The target, a lipocalin-like domain-containing protein from Pseudomonadota: MVSSPWVGRWQGPEGTYLEITGGPGTYSVTVQNLDGPRSFNAKAGTDTLVFERDGVLETIHAGSGPETGMKWLADKRDCLIVKTGEGYCRD

The starting binder, a 117-residue nanobody: QVQLQESGGGLVQPGGSLRLSCAASGSTIIFFVMGWYRQAPGKQRELVAAIFSDGSPIYADSVKGRFTISRDNAKNTVYLQMNSLKPEDTAVYYCTAYDDRALTFYWGQGTQVTVSS

Backbone model:
């Protein structure tokens, strides 16, 4: 079950970030990527957050920096991952 | 491993209705995010509707107010009630299940919906 420890800001490379507010159960997720900040309503699953983006369901799960597939995050340990190449870390 | 079997597709006139069903086997769906995608010829697959384990639905803008997703966990089945159908709804409709414990999407084989005079 996703819990409140994910709330707050998670840093990606080159000024990107993921910010999670709200809860429990229903969260606001803000993603700052190439297209500027975009916000989504997300629902907690057992081990993920799920939101709709551009006609598909996207998921966020916890993992390590190497699991992001991003060299800039390879030394991080505490990360949230949307997909390979889209990850955000706190450490 | 989850298997998904869609039914209820067919040919319908504009303004008509269809009800799609998706029977799941191999696992209970009670923890899954269940959904329907569709794909028209020459287009990318797109989300139509999803329903979370708590019964909360989401819909694509193009179907809001016309389509209703529901789940019956006791029958291990998900439904899509499609009303006020338009030619633009013509597509293959796929049932999906997302198991977020395994980070895995499962897909059905699809059922054809054709809206035509």
């Amino acid at each position: 079950m996703v819990s409140s420890p994910w709330v707050g800001r998670w840093q990606g490379p080159e000024g990107t970030y993921l910010e999670i507010t709200g809860g429990p159960g229903t969260y606001s997720v803000t993603v700052q990527n190439l297209d500027g900040p975009r916000s989504f309503n997300a629902k907690a699953g057992t081990d993920t957050l799920v939101f709709e983006r551009d006609g598909v369901l996207e998921t966020i799960h916890a993992g390590s920096g190497p699991e992001t597939g991003m060299k800039w995050l390879a030394d991080k340990r505490d990360c949230l991952i949307v997909k390979t190449g889209e990850g955000y870390c706190r450490d | 491993q989850v298997q998904l079997q869609e039914s209820g597709g067919g040919l319908v006139q504009p303004g008509g209705s269809l009800r799609l069903s998706c029977a799941a086997s191999g696992s209970t769906i009670i923890f899954f995010v269940m959904g329907w995608y569709r794909q028209a010829p020459g287009k990318q697959r797109e989300l139509v509707a999803a329903i979370f384990s708590d019964g909360s639905p989401i819909y694509a803008d193009s179907v809001k107010g016309r389509f209703t997703i529901s789940r019956d966990n006791a029958k291990n089945t998900v439904y899509l009630q499609m009303n006020s159908l338009k030619p633009e709804d013509t597509a293959v409709y796929y049932c999906t299940a997302y198991d977020d414990r395994a980070l895995t999407f499962y897909w059905g084989q699809g059922t054809q919906v054709t809206v035509s005079s």

The site covered target strands carrying Lys43, Val50, Glu52, Leu57, Thr59 and His61, plus loops at Gly45 to Thr48 and at Gly55. Residues are numbered sequentially along each chain, without an antibody scheme. No experiment stands behind these structures or binding outcomes; all are predictions.

At the start, the nanobody's framework residues Tyr37 and Leu47 hydrogen-bonded to the target's backbone. CDR2 met the target's Lys43, while CDR3 stretched from its Thr46 loop across to Leu57.

## Step 1: I58F/D100R

By the model's reckoning, I58F/D100R was a far weaker binder than the starting design, our first reference. The binder's Ile58 had only grazed the target, but Asp100 had hydrogen-bonded to the target's Thr46, Asp47 and Thr48. The variant could not be placed reliably. Arginine probably fitted that loop poorly, though the two swaps cannot be separated.

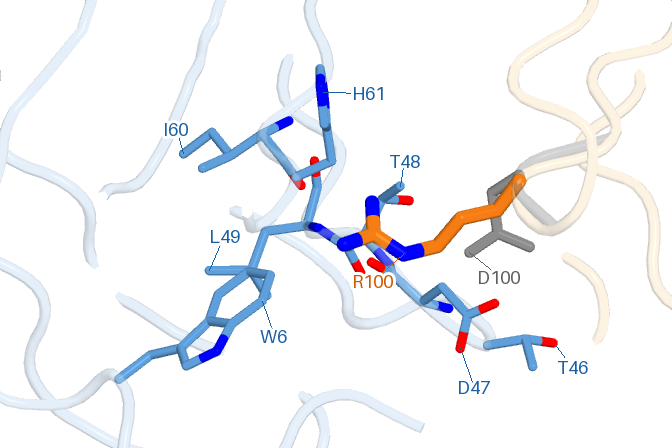
D100R laid onto the earlier pose, with the old side chain gray, the new one orange and target residues, including Thr46, Asp47 and Thr48, blue. These views use one predicted model apiece and draw its polar contacts as dashes; a bond that most other predictions lack is treated as absent in the text.

## Step 2: D99N

Next to the reference, D99N was predicted to bind far worse. Asp99 in CDR3 had no lasting contact with the target, yet its neutral counterpart left the binding orientation uncertain. The contacts do not explain why.

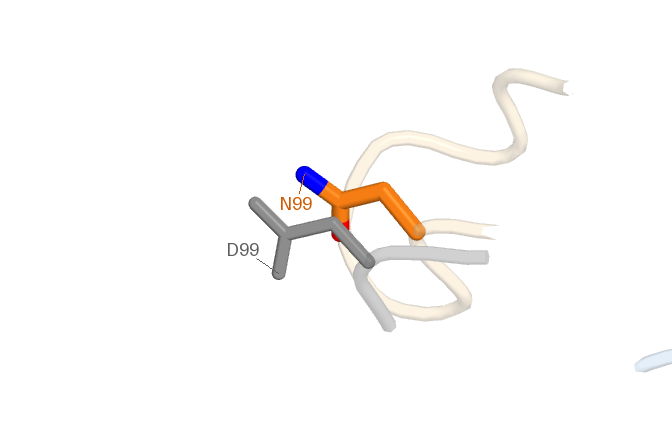
D99N, with no target residue near enough to draw.

## Step 3: L103R

The predicted change in binding for L103R was an increase, making it the new reference. Leu103 in CDR3 had rested against the target's His61; the longer arginine reached Thr48 as well. The binder's Tyr98 gained a hydrogen bond to that threonine, while its Asp100 came up against the target's like-charged Asp47. CDR3 may have settled better overall.

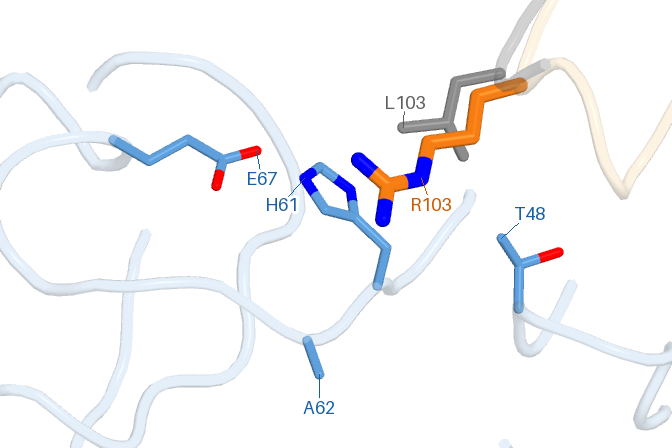
L103R beside the target's Thr48, His61, Ala62 and Glu67.

## Step 4: Y98F

The model rated Y98F a weaker binder than the reference. Phenylalanine kept this CDR3 position against the target's Val50 and Thr59 but lacked the hydroxyl that had bonded to Thr48, the likely cause of the loss.

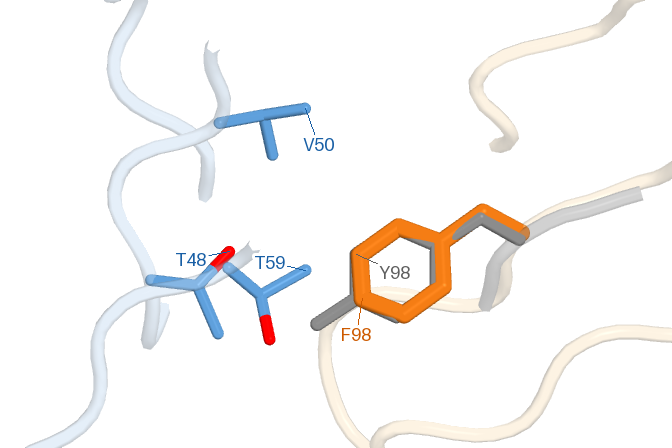
Y98F with the target's Thr48, Val50 and Thr59.

## Step 5: I58F/F105N

Compared with the reference, I58F/F105N was predicted to bind far worse. Phe58 in CDR2 leaned on the target's Glu52, but Asn105 in CDR3 gave up the ring that had covered the target's Leu57 and Thr59. Other contacts shifted too, and the binder's Tyr37 lost its bond to that leucine's backbone. Lost hydrophobic cover is a plausible cause, though neither swap was isolated.

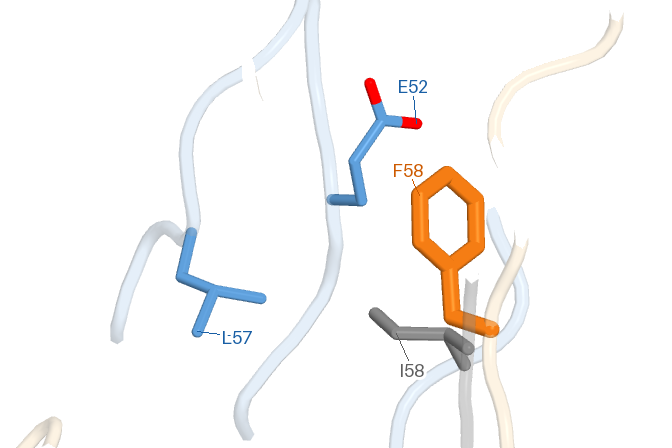
I58F near the target's Glu52 and Leu57.

## Step 6: S56D

For S56D, computed binding rose, and the swap joined the reference. Ser56 in CDR2 had hydrogen-bonded to the target's Lys43. Aspartate lay against that lysine and formed a salt bridge, alongside the one from the binder's Asp54. A second negative charge probably suited the positive side chain.

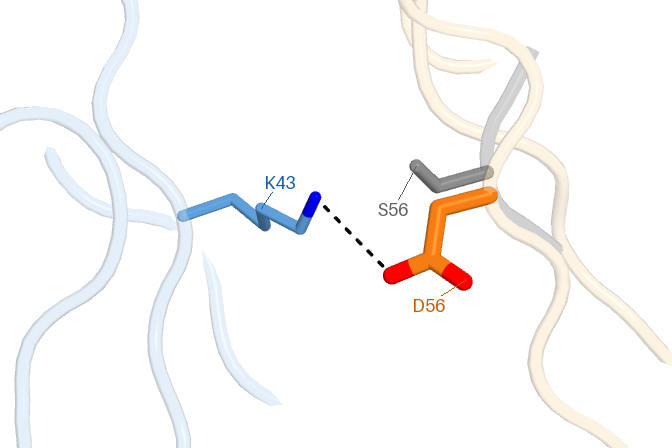
S56D beside the target's Lys43.

## Step 7: Y98F

In the model, Y98F was a weaker binder than the updated reference too. The new ring touched the target's Thr48 as well as Val50 and Thr59, but touching apparently could not replace the hydrogen bond to Thr48.

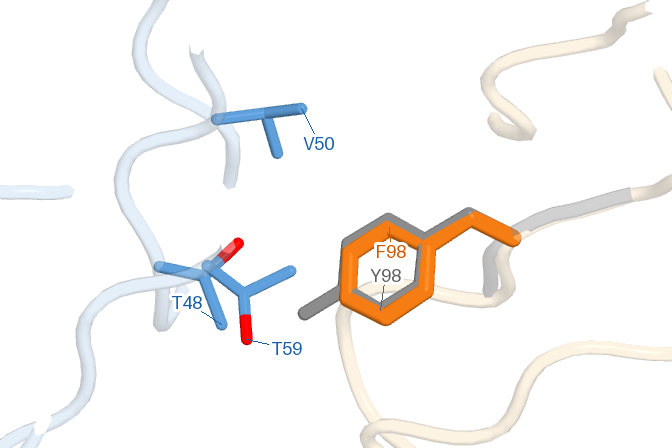
Y98F among the target's Thr48, Val50 and Thr59.

## Step 8: R101N

Against the reference, R101N was expected to bind far worse. Arg101 in CDR3 had merely brushed the target's Thr46 and Asp47, and asparagine yielded no dependable placement. Such light contacts explain little, though the positive charge may have offset the acidic residues nearby.

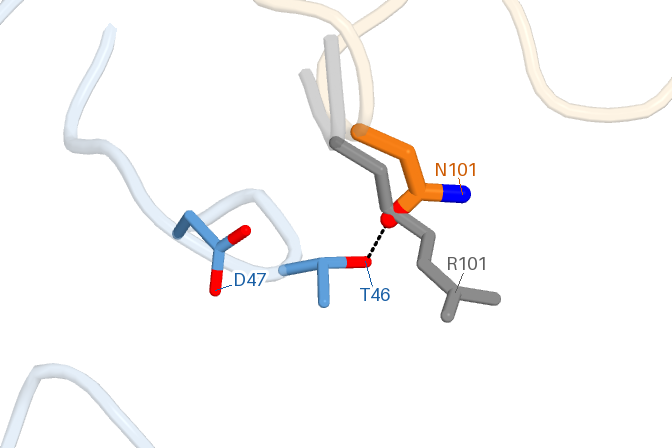
R101N near the target's Thr46 and Asp47.

## Step 9: A50D/Y98R

A50D/Y98R brought a large drop in predicted binding. Ala50 in CDR2 had sat against the target's Leu57, and the binder's Tyr98 had covered the target's Val50 and Thr59 while bonding to Thr48. No trustworthy pose emerged. Both swaps brought charge to a largely nonpolar patch, so either could have been responsible.

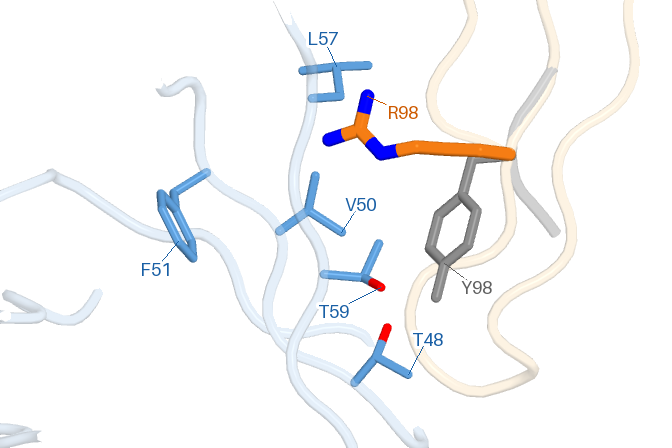
Y98R laid onto the earlier pose, near the target's Thr48, Val50, Leu57 and Thr59.

## Step 10: I29S/D99N

The model judged I29S/D99N a stronger binder than the reference, and both swaps were kept. Neither position, in CDR1 and CDR3 respectively, held a steady target contact before or after. However, the binder's Phe32 now lay against the target's Lys43, Ala44 and Gly45, while some contacts disappeared, including the bond from the binder's Tyr98 to the target's Thr48.

Ser29 may have let CDR1 settle differently. D99N alone had fared badly, but on an earlier reference, so the credit cannot be assigned cleanly.

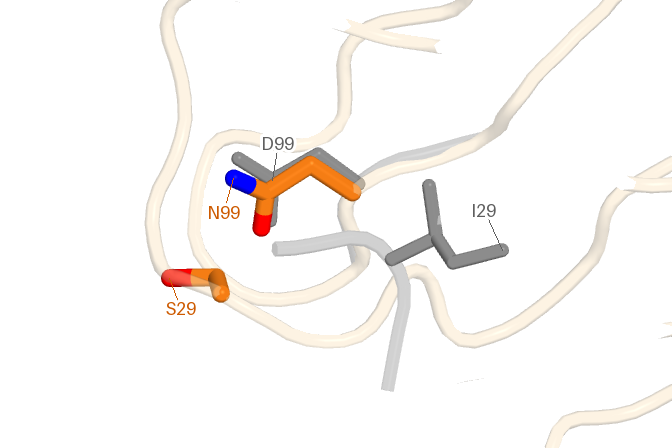
I29S/D99N, with the old binder laid onto the new pose and no target residue near enough to draw.

## Step 11: F52I/I58R

Next to the new reference, F52I/I58R was predicted to bind far worse. In CDR2, Ile52 still met the target's Lys43 but lost the ring's contact with Val50. The binder's Arg58 left the target's Glu52 and bonded to the backbone of its Asn41. Poorer packing at either position may have outweighed that new bond.

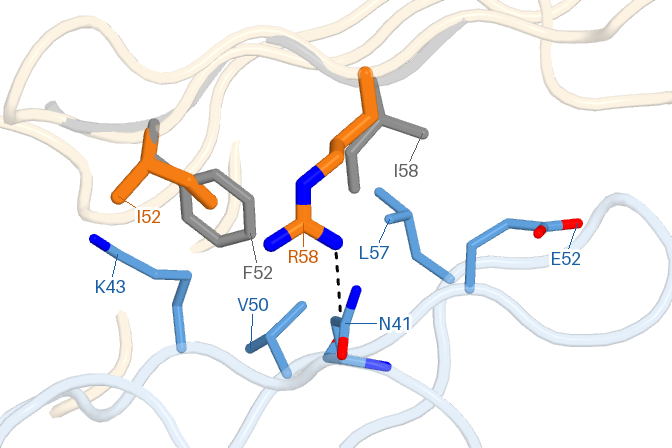
F52I/I58R with the target's Asn41, Lys43, Val50 and Glu52.

## Step 12: S53D

S53D made essentially no change to computed binding and was not kept. Neither side chain at this CDR2 position steadily engaged the target, suggesting that extra negative charge needed a partner within reach to help.

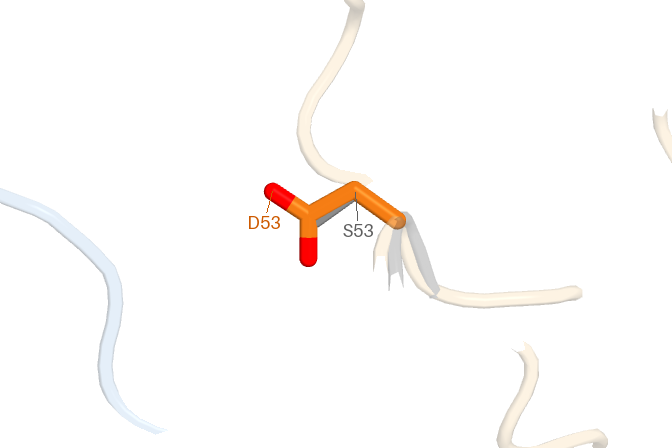
S53D, with no target residue close enough to show.

## Step 13: Y98F

By the model's estimate, Y98F was now about as good a binder as the reference, which kept tyrosine. Phenylalanine retained the target's Val50 and Thr59 and added Thr48, while the binder's Arg103 gained a hydrogen bond to the target's His61. Tyrosine's own bond had vanished in step 10, so its hydroxyl probably mattered less.

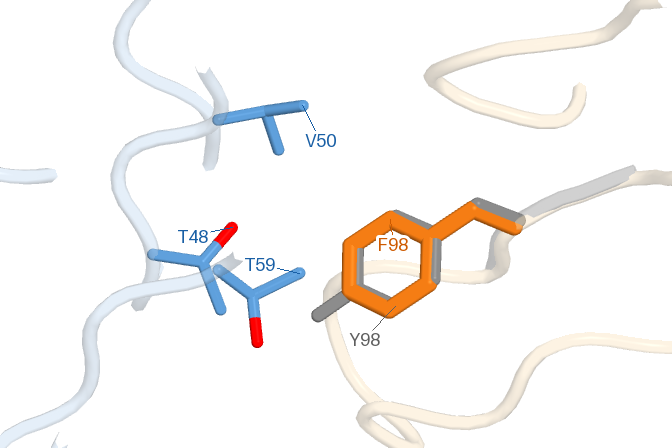
Y98F facing the target's Thr48, Val50 and Thr59.

## Step 14: T104V

T104V was predicted to bind about as well as the reference and was left behind. This CDR3 position had no persistent target contact either way, so trading a hydroxyl for a methyl group presumably changed little.

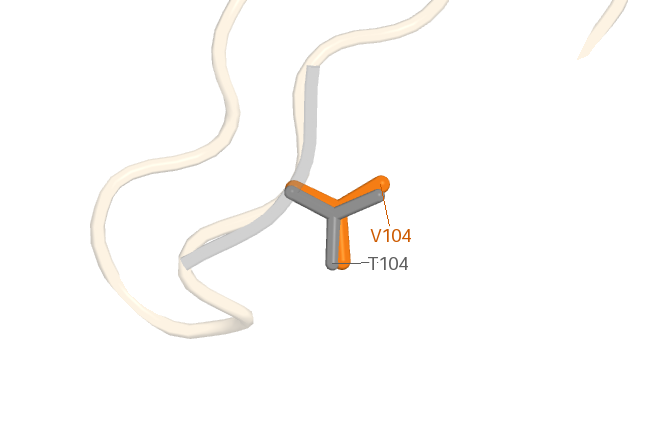
T104V, with no target residue in drawing range.

## Step 15: D100F

With D100F, modelled binding decreased. The binder's Asp100 had hydrogen-bonded to both the backbone and side chain of the target's Thr46. Phenylalanine lay across the target's Gly45, Thr46 and Thr48 instead, and the binder's Tyr98 lost touch with the target's Val50. This loop seemed to prefer a small hydrogen-bond acceptor to bulk.

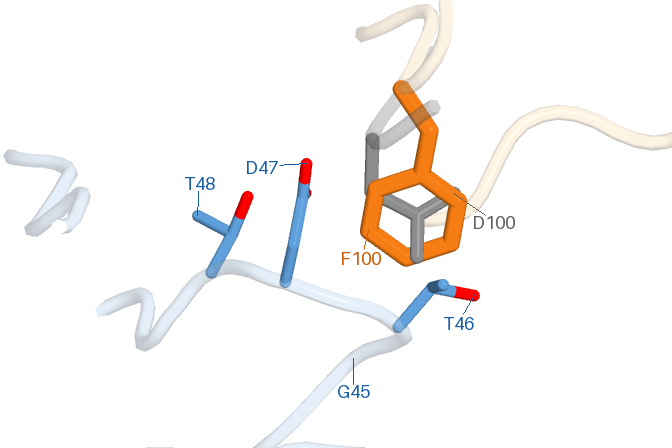
D100F at the target's Gly45, Thr46, Asp47 and Thr48.

## Step 16: F105L

The model found F105L a weaker binder than the reference. Leucine failed to maintain the ring's contacts with the target's Leu57 and Thr59. Being hydrophobic was apparently not enough without phenylalanine's reach and flat face.

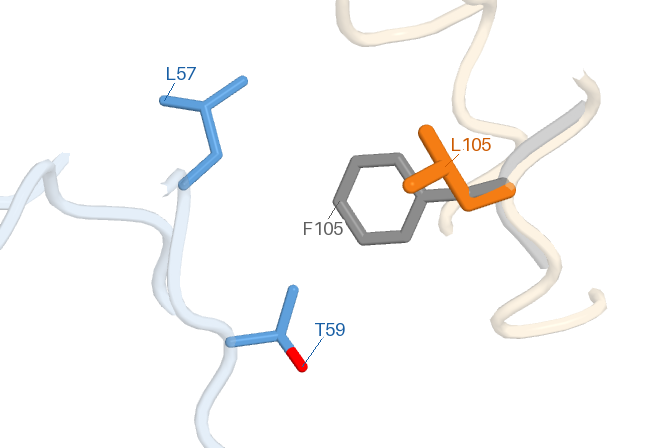
F105L by the target's Leu57 and Thr59.

## Step 17: T28D/R103L

T28D/R103L was expected to bind about as well as the reference, which stayed unchanged. Position 28 in CDR1 remained out of steady contact. Leu103 kept arginine's contact with the target's His61 and added Thr48, to which the binder's Tyr98 bonded again. Arginine's earlier advantage may have depended on its surroundings, although Asp28 could have masked a loss.

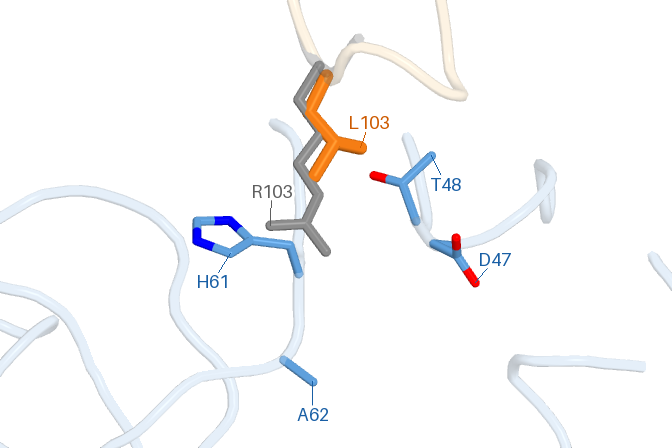
R103L beside the target's Asp47, Thr48, His61 and Ala62.

## Step 18: D54N/F105D

The computed effect of D54N/F105D was a decrease in binding. The binder's Asn54 only skimmed the target's Lys43, where aspartate had made a salt bridge, and its Asp105 lost the ring's hold on the target's Leu57 and Thr59. Either loss could account for the result.

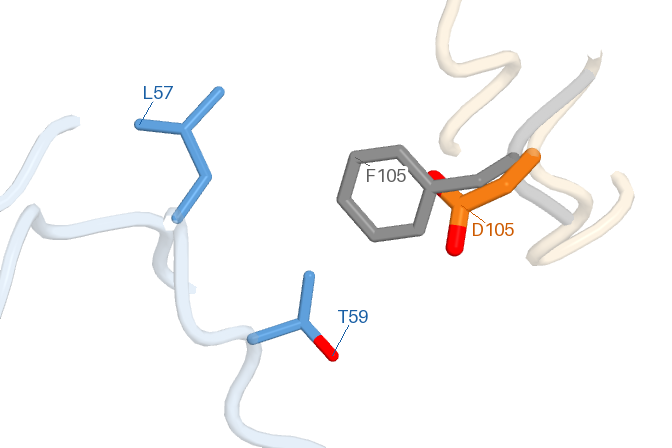
F105D near the target's Leu57 and Thr59.

## What this target wants

The best design was the one from step 10. It carried I29S/S56D/D99N/L103R and was predicted to bind far better than the start, with a confidently modelled interface.

Its sequence: QVQLQESGGGLVQPGGSLRLSCAASGSTSIFFVMGWYRQAPGKQRELVAAIFSDGDPIYADSVKGRFTISRDNAKNTVYLQMNSLKPEDTAVYYCTAYNDRARTFYWGQGTQVTVSS

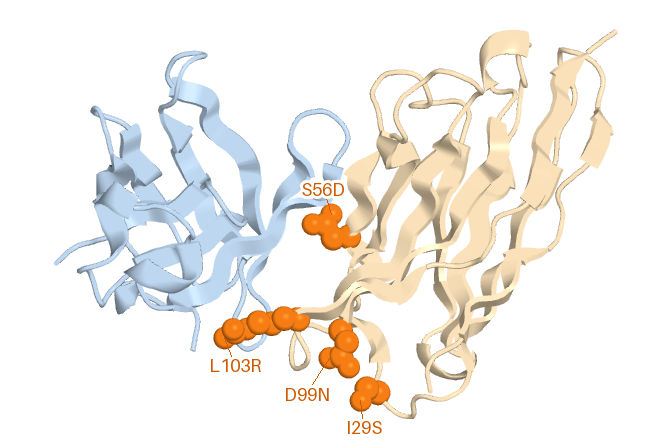
The final complex, with the target pale blue, the binder pale orange and the side chains changed by I29S/S56D/D99N/L103R as orange spheres.

The predictions favored acidic side chains at binder positions 54 and 56 to meet the target's Lys43. They also favored aromatic cover from the binder's Phe32, Phe52, Tyr98 and Phe105 over the target's Val50, Leu57 and Thr59, with the clearest evidence for Phe105. The hydroxyl of Tyr98 seemed to count only when it had a bonding partner. Framework Tyr37 and Leu47 held the target's backbone but were never varied.

At the target's Thr46 loop, the predictions favored a small acceptor at binder position 100 with arginine at 101. Against the target's His61, arginine at 103 helped early, though a later leucine variant did about as well.

The swaps to avoid, on these predictions, were shrinking the binder's Phe105, putting bulk at 100 and replacing Arg101 with asparagine. Charge at 50 or 98, isoleucine at 52 and larger residues at 58 also looked unfavorable, but were tried only in paired swaps. Binder positions 29 and 99 showed that changes away from the contact surface could move predicted binding too, so they are best judged in the design that will carry them.